The target is a PRD domain-containing protein from Actinomycetes.

Target sequence: MEEELEEKLALRIQLFRESGQVRAEVAEFVEGELRRLARAGLPVSEETAGMLTSHLMMALNRLLNGESLEDPAAGDQMAAELAARPGAVRLARQMSVRAEQALGTAPLPEAETGYLAMHLAVLAQRGPAAGAGEGVREGTPVQQNGEQP

Starting minibinder sequence: NKLTYSEIIEGFNFFFNELFKKGNKELEKEFKDFIKRVKKDLPDDDFVNLKSMISDIFASLALMKKAQ

This is the structural model for those sequences.
């Protein structure tokens, strides 16, 4: 179901695209990724993801234009903190792979992927605990409780 | 205690949202003080990696304000 993003967040993306800050394909890709995160149950809104949305669009736009800076590898502190968040790391890496395929870019620099993973980890912490296995994998919460082993 | 990356990201989210809604000199000073705290708490190599995101925050705020 291709549902609406939160209105203010969609307006942010449209503004970046119409102002020429980012190419249309970058804006469309990021919008699709935000919708994917929302379908996975993450609380995607202007308040929770406005900064993430803006940064991701600009970072990908720089990559497309060949303007990306070389980033050093993620620092040891970031790596240590991400070790406790393997799901967020996986989501970030999958998003980077999809960006390469959709936009024809190089991979996101490792430090950018790390910050993306940290953003996703923070976003996931604010999600409701509506379903115990709220991850993408669970599918329907209808397998309600008593059925799970 | 030193800030974790999660706390740093949450702080940037907070300031990004508040500066967009109601940017004023006091709030800008608080944001700059927060950036100084982040620089103090992170190793130099980790902080260098945040500069791109900080720059994007300021650019985004300028764009959104111009559109108002």
């Amino acid at each position: 179901m291709e549902e609406e993003l939160e209105e203010k967040l969609a307006l942010r993306i449209q503004l970046f695209r119409e102002s020429g800050q980012v190419r249309a394909e970058v804006a469309e890709f990021v919008e699709g990724e935000l919708r994917r995160l929302a379908r996975a149950g993450l609380p995607v809104s202007e308040e929770t993801a406005g900064m993430l949305t803006s940064h991701l669009m600009m970072a990908l736009n720089r990559l497309l234009n060949g303007e990306s800076l070389e980033d050093p590898a993620a620092g040891d502190q970031m790596a240590a903190e991400l070790a406790a968040r393997p799901g967020a790391v996986r989501l970030a890496r999958q998003m980077s792979v999809r960006a390469e395929q959709a936009l024809g870019t190089a991979p996101l620099p490792e430090a950018e992927t790390g910050y993306l993973a940290m953003h996703l980890a923070v976003l996931a912490q604010r999600g409701p605990a509506a379903g115990a296995g709220e991850g993408v994998r669970e599918g329907t919460p209808v397998q309600q409780n008593g059925e799970q082993p | 205690n030193k800030l974790t990356y999660s706390e740093i990201i949450e702080g940037f989210n907070f300031f990004f949202n508040e500066l967009f809604k109601k940017g004023n000199k006091e709030l800008e000073k608080e944001f700059k003080d927060f950036i100084k705290r982040v620089k103090k708490d992170l190793p130099d190599d980790d902080f260098v990696n945040l500069k791109s995101m900080i720059s994007d925050i300021f650019a985004s705020l300028a764009l959104m304000k111009k559109a108002q």

All structures and binding outcomes described here come from computation, and none has been measured.

## Mutant 1: F16N, N17Y, M53F

With F16N, N17Y and M53F, the binder ranks about level with the starting design, which remains the parent sequence. In helix 1, N16 hydrogen-bonds to target R12 and still touches M51, but loses the ring's contact with G50. Y17 gives up a hydrogen bond to the target's E47 backbone and lies against E46 and E47. In helix 3, F53 meets target H55 and H119, as methionine did. The gains and losses may offset each other.

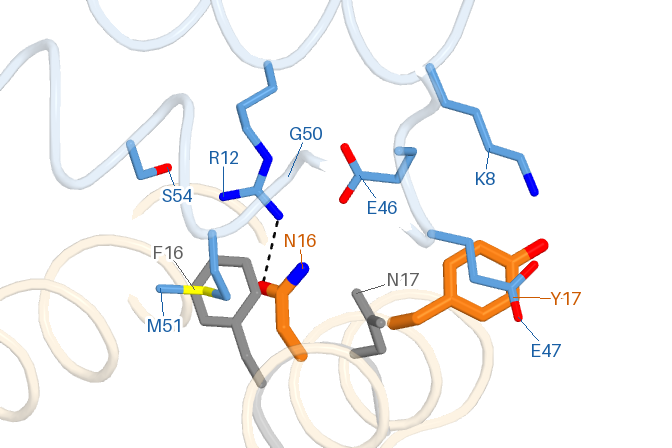
F16N and N17Y near target R12, E46, E47 and M51, with old side chains in gray, new ones in orange and target residues in blue. These views use one predicted model apiece and draw its polar contacts as dashes; the text counts only contacts that most of the models share.

## Mutant 2: S6H

S6H leaves predicted binding essentially unchanged and is not kept. The serine in helix 1 only grazes the target, whereas histidine rests against target V122 and Q125 and hydrogen-bonds to the latter. Binder K21 also gains a salt bridge with target E47. The added contacts bring no clear benefit.

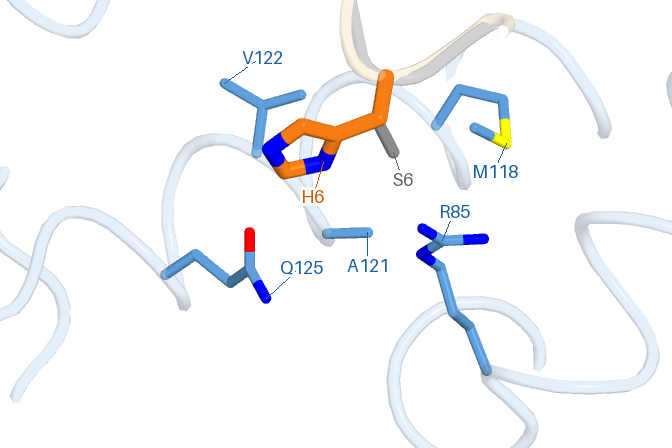
S6H beside target V122 and Q125, with the old binder overlaid on the new pose.

## Mutant 3: F12G, F16G, N49Y

Combining F12G, F16G and N49Y ranks far lower than the parent sequence. The glycines strip helix 1 of the rings that covered target M51 and, in the case of binder F16, reached target R12 and G50. In helix 3, Y49 keeps contact with target Y115 but not P72 or A111. The binder shifts, and its L50 and M53 lose their packing too. Lost nonpolar surface and glycine's tendency to loosen helices are plausible causes, though no replacement is tested alone.

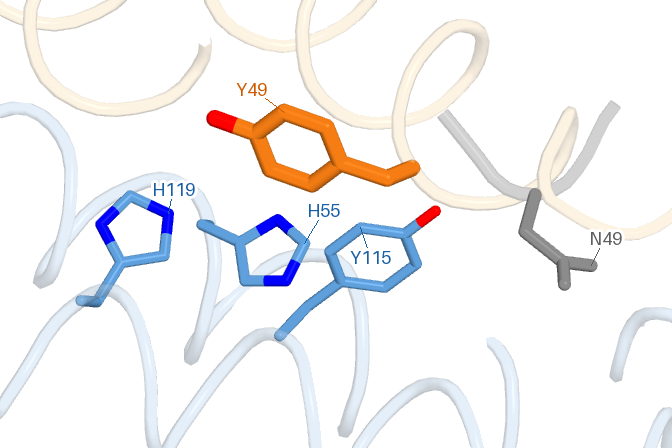
N49Y with target H55, Y115 and H119, the old binder overlaid on the new pose.

## Mutant 4: Y5A, F12Y, M64R

The replacements Y5A, F12Y and M64R are predicted to diminish binding greatly. This mutant cannot be placed reliably on the target, so only the old contacts offer clues. In helix 1, Y5 lay among target Q77, M78, E81, Y115 and M118, and binder F12 touched target M51. In helix 3, M64 touched target R12 and L15. Alanine cannot fill a tyrosine's space, and R64 could bring a positive charge close to target R12, but the share of each replacement is unknown.

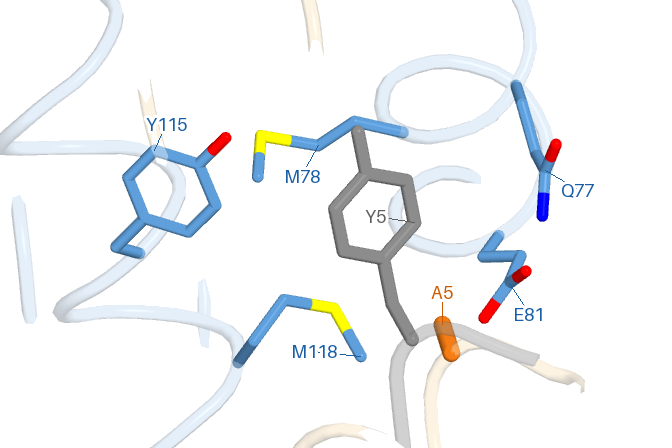
Y5A among target Q77, M78, E81, Y115 and M118, with the mutant overlaid on the earlier design's pose.

## Mutant 5: L63A

L63A ranks lower than the parent sequence. Near the end of helix 3, leucine sits against the target's L15, F16 and Q21, while alanine reaches only Q21. No other contact changes, which suggests that covering this hydrophobic patch takes a sizeable nonpolar side chain.

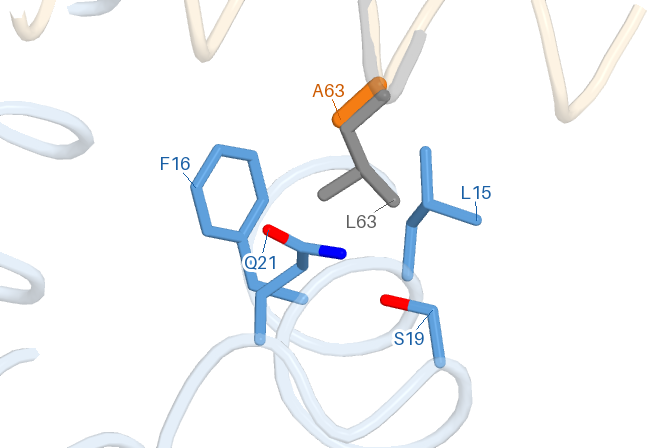
L63A facing target L15, F16, S19 and Q21.

## Mutant 6: L50Q

L50Q, in helix 3, is predicted to diminish binding. Leucine's packing against target Y115 gives way to a backbone hydrogen bond with that residue. Other contacts rearrange: binder I9 gains target M118, but binder F12, F16 and M53 lose target M51, G50 and H55, respectively. A polar amide is probably a poorer partner than leucine for the tyrosine ring.

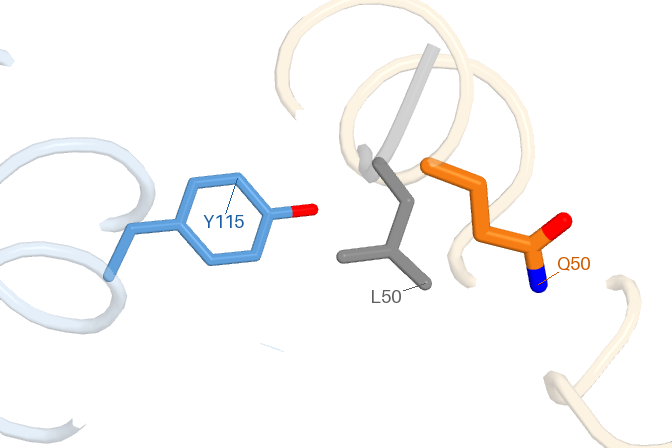
L50Q next to target Y115.

## Mutant 7: F16Y

F16Y ranks higher, and this mutant becomes the parent sequence. The ring in helix 1 stays against target R12 and M51, loses G50, and now forms a hydrogen bond to R12. Elsewhere, binder N13 gains a hydrogen bond to the target's E47 backbone, while binder S60 loses its bonds to target R12 and S54.

Tyrosine seems to suit a site that is partly charged and partly nonpolar. Phenylalanine offered the ring alone, and the asparagine of mutant 1 offered the hydrogen bond without a ring. Tyrosine supplies both.

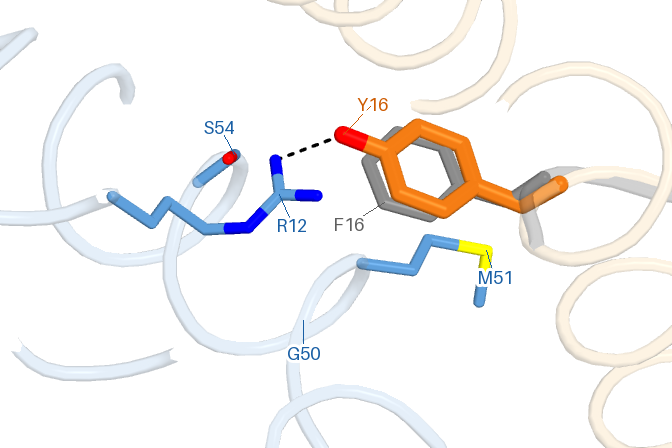
F16Y with target R12, G50, M51 and S54.

## Mutant 8: N17R, F20R, S60F

Adding N17R, F20R and S60F to the new parent sequence is predicted to diminish binding sharply. In helix 1, R17 loses the hydrogen bond to the target's E47 backbone and comes near target R126, while R20 on the binder approaches target K8. In helix 3, F60 presses against target R12, where serine made little contact. The pose shifts, and binder N49 leaves target P72 and A111. Repulsion between positive charges and the extra bulk at position 60 could both contribute.

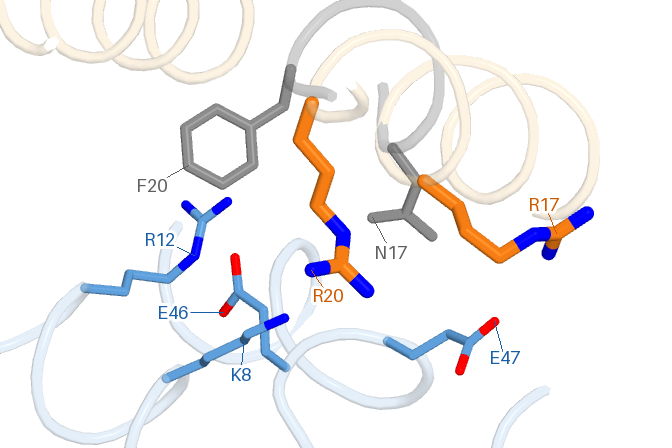
N17R and F20R near target K8, R12, E46 and E47.

## Mutant 9: I9Y, L42G, N49F

The mutant carrying I9Y, L42G and N49F ranks far lower. It adopts a different pose, in which position 9 of helix 1, formerly against target Y115, H119 and V122, has no stable partner. Loop position 42 had little contact to lose. F49 in helix 3 settles among target A74, M78, L82, G114, Y115 and M118, overlapping the site that binder Y5 normally occupies. The new ring may favor a competing arrangement, or tyrosine may be too large for position 9.

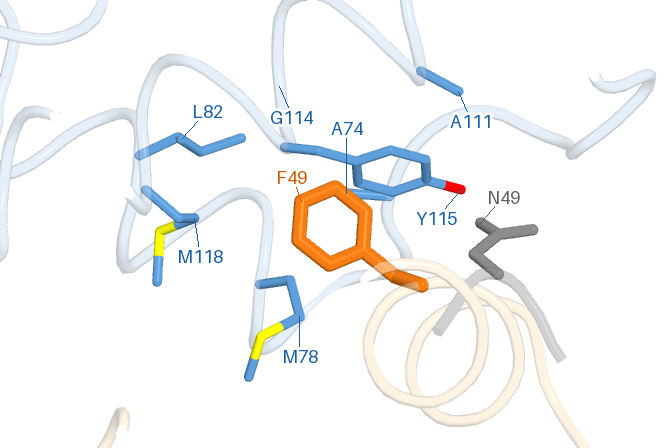
N49F among target A74, M78, L82, Y115 and M118.

## Mutant 10: S6F, F20Y, N49S

Together, S6F, F20Y and N49S are predicted to boost binding, and all three join F16Y in the parent sequence. Where serine hardly reached the target, F6 in helix 1 lies against target R85, M118, A121, V122 and Q125, and its backbone hydrogen-bonds to E81. Binder Y20 remains at the fringe of the interface. S49 trades asparagine's contacts with target P72, A73 and A111 for one with Y115.

Covering a largely nonpolar patch with F6 is the likeliest source of the gain, although it is not isolated here. The more polar histidine of mutant 2 reached only part of this patch and brought no improvement.

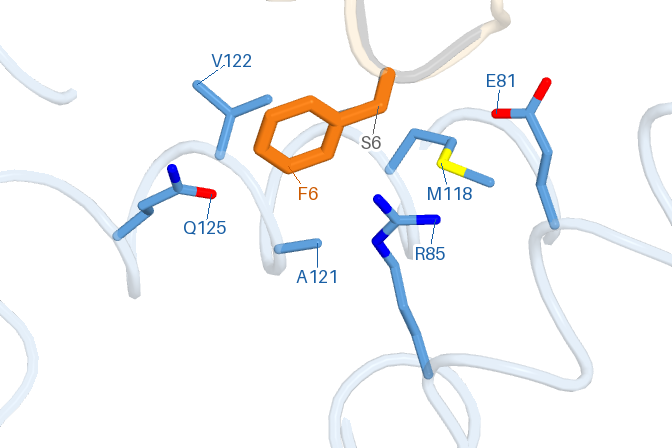
S6F with target E81, R85, M118, A121, V122 and Q125, the old binder overlaid on the new pose.

## Mutant 11: Y5F, F12I, N17D

Making Y5F, F12I and N17D, all in helix 1, gives a mutant that ranks far lower than the parent sequence. F5 retains the tyrosine's contacts, and I12 still touches target M51. The clearest change is at D17, which loses the hydrogen bond and packing with target E47 and sets a negative charge beside that glutamate. Repulsion is a reasonable explanation, but the other replacements may have costs that their contacts do not reveal.

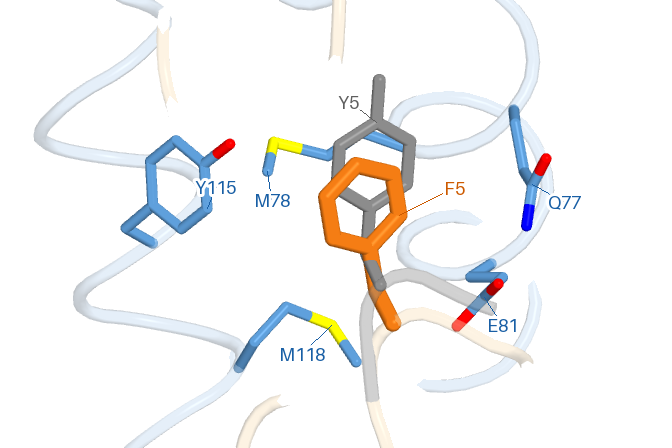
Y5F surrounded by target Q77, M78, E81, Y115 and M118.

## Mutant 12: M53Q

Predicted binding holds steady with M53Q, and the parent sequence keeps its methionine. That residue in helix 3 lies against target H55, Y115 and H119. Glutamine, of similar length, stays against H55 and Y115 and hydrogen-bonds to both histidines. Those bonds may make up for the loss of nonpolar surface, in contrast to glutamine at position 50.

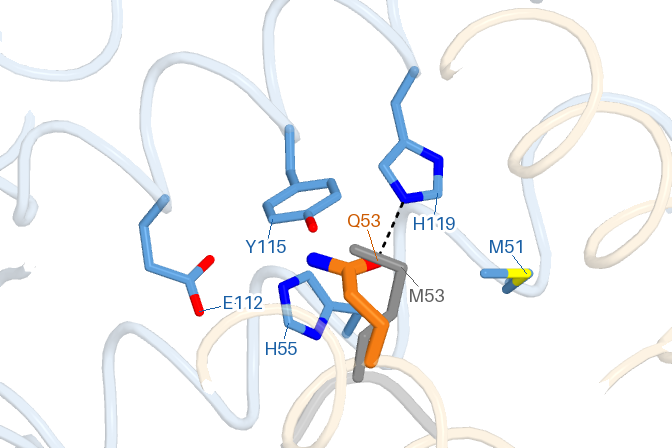
M53Q near target H55, Y115 and H119.

## Mutant 13: K40S

K40S ranks about the same as the parent sequence and is not adopted. Neither lysine nor serine makes a lasting contact with the target from this position in helix 2, which fits the neutral result.

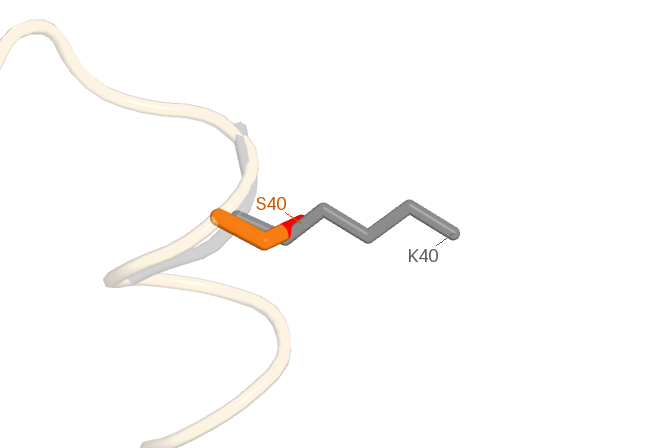
K40S, with no target residue close enough to be drawn.

## Mutant 14: F6S, Y16N, K21V

F6S, Y16N and K21V, all in helix 1, are predicted to diminish binding by a wide margin. S6 hydrogen-bonds to target E81 but uncovers the patch around M118 and V122. N16 bonds to target R12 and E46 but has no ring to lay against R12. V21 touches target K8 and E46, where lysine only brushed E47. As the pose shifts, binder Y5 and D46 lose target Y115, and binder N17 loses its hydrogen bond to target E47. The new polar contacts apparently cannot stand in for the aromatic rings, though V21 may also play a part.

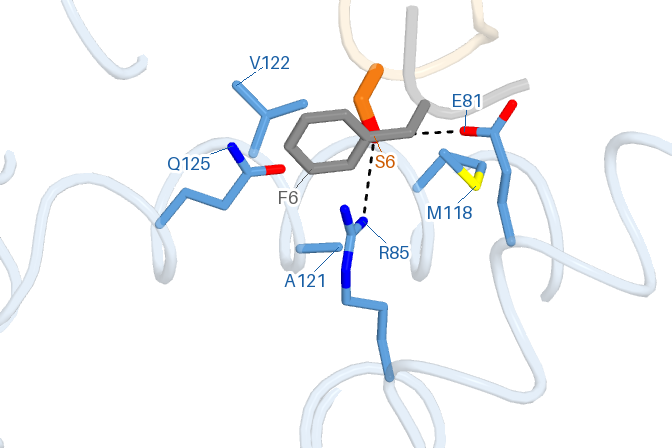
F6S beside target E81, R85, M118, A121, V122 and Q125.

## Mutant 15: E10Y, N17K, K21Y

With E10Y, N17K and K21Y in helix 1, the binder ranks far lower. Y10 touches target V122, as glutamate did. K17 exchanges the hydrogen bond to the target's E47 backbone for a salt bridge with its side chain, and binder Y21 rests against target E46 and E47. These local contacts look reasonable and do not explain the drop. The cost may lie in the shifted pose, which separates binder L3, Y5 and F12 from target Q77, M118 and M51, respectively.

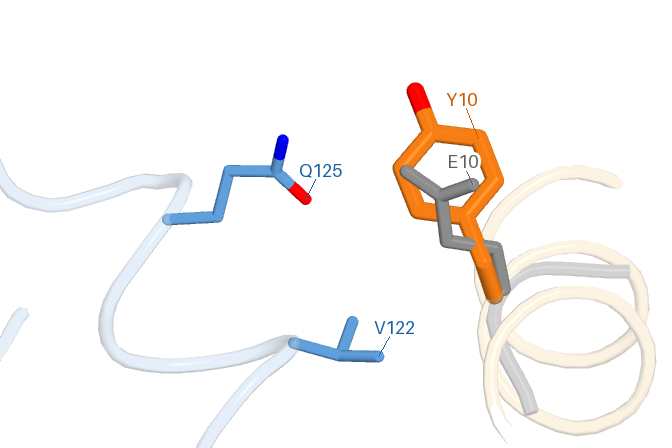
E10Y next to target V122 and Q125.

## Mutant 16: K22D

K22D makes no appreciable difference to predicted binding and is not kept. The charge reversal falls in a loop that does not engage the target steadily with either residue. Binder D46 loses its backbone hydrogen bond to target Y115, with no evident penalty.

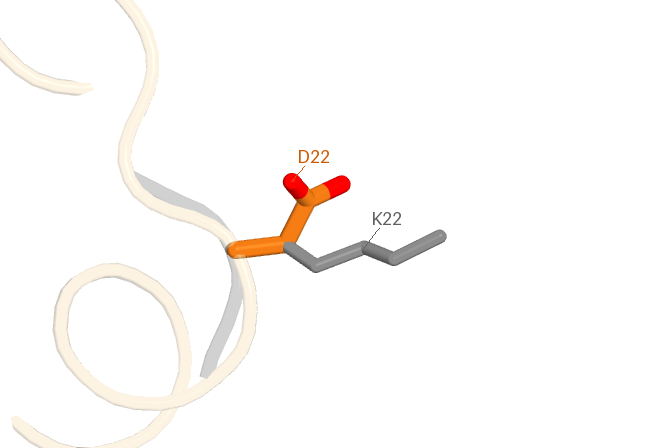
K22D, with no target residue near enough to show.

## Mutant 17: F14Y

F14Y ranks on a par with the parent sequence, which stays as it is. Although it lies in helix 1, position 14 has no persistent target contact with either ring, so the added hydroxyl finds no partner like the one at position 16. Binder S49 switches from packing against target Y115 to hydrogen-bonding with it.

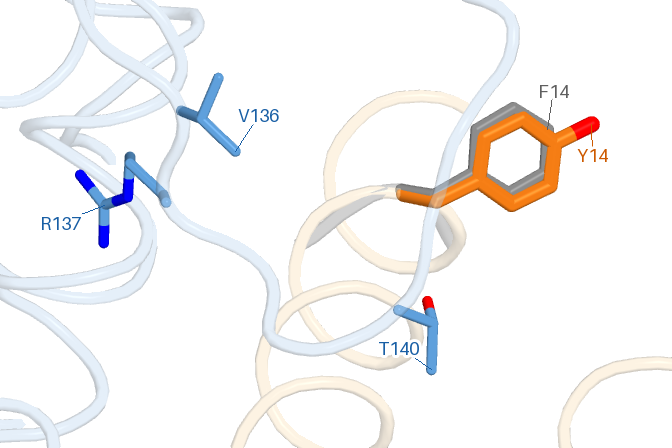
F14Y with target V136, R137 and T140.

## The final design

The best design is mutant 10, which carries S6F, F16Y, F20Y and N49S. It ranks far higher than the starting design, and its interface is predicted with confidence.

Final sequence: NKLTYFEIIEGFNFFYNELYKKGNKELEKEFKDFIKRVKKDLPDDDFVSLKSMISDIFASLALMKKAQ

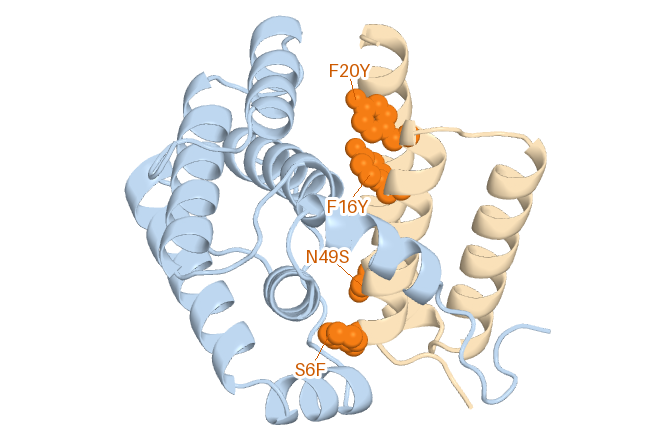
The final complex, with the target in pale blue, the binder in pale orange and the side chains of S6F, F16Y, F20Y and N49S as orange spheres.

## What the target wants from a binder

The predictions favor aromatic and nonpolar side chains along the contact faces of binder helices 1 and 3. In helix 1, the best-supported choice is tyrosine at position 16, which combines packing against target R12 and M51 with a hydrogen bond to R12. Phenylalanine at position 6 appears to suit the patch around target M118, A121 and V122. Binder Y5, I9 and F12 are worth retaining, although they are changed only in combination with other residues. At position 17, beside target E47, a neutral residue looks safest: asparagine bonds to the backbone, tyrosine is tolerated, and every combination with a charge there ranks far lower.

In helix 3, the predictions favor leucine at position 50, against target Y115, and at position 63, against target L15 and F16. Position 53 accepts methionine or glutamine, and apparently phenylalanine, beside target H55 and H119. A small polar residue seems preferable at position 49, since both combinations with a ring there move the binder and rank far lower. Binder D56 bonds to target H55 and R62, but its contribution is untested. The replacements at positions 14, 22 and 40, which lack steady contacts, have little effect.

The predictions argue against shrinking the large side chains that cover nonpolar patches, and against placing like charges near target E47, K8 or R126. Extra hydrogen bonds or salt bridges are not enough in themselves to boost predicted binding, particularly when existing packing is lost.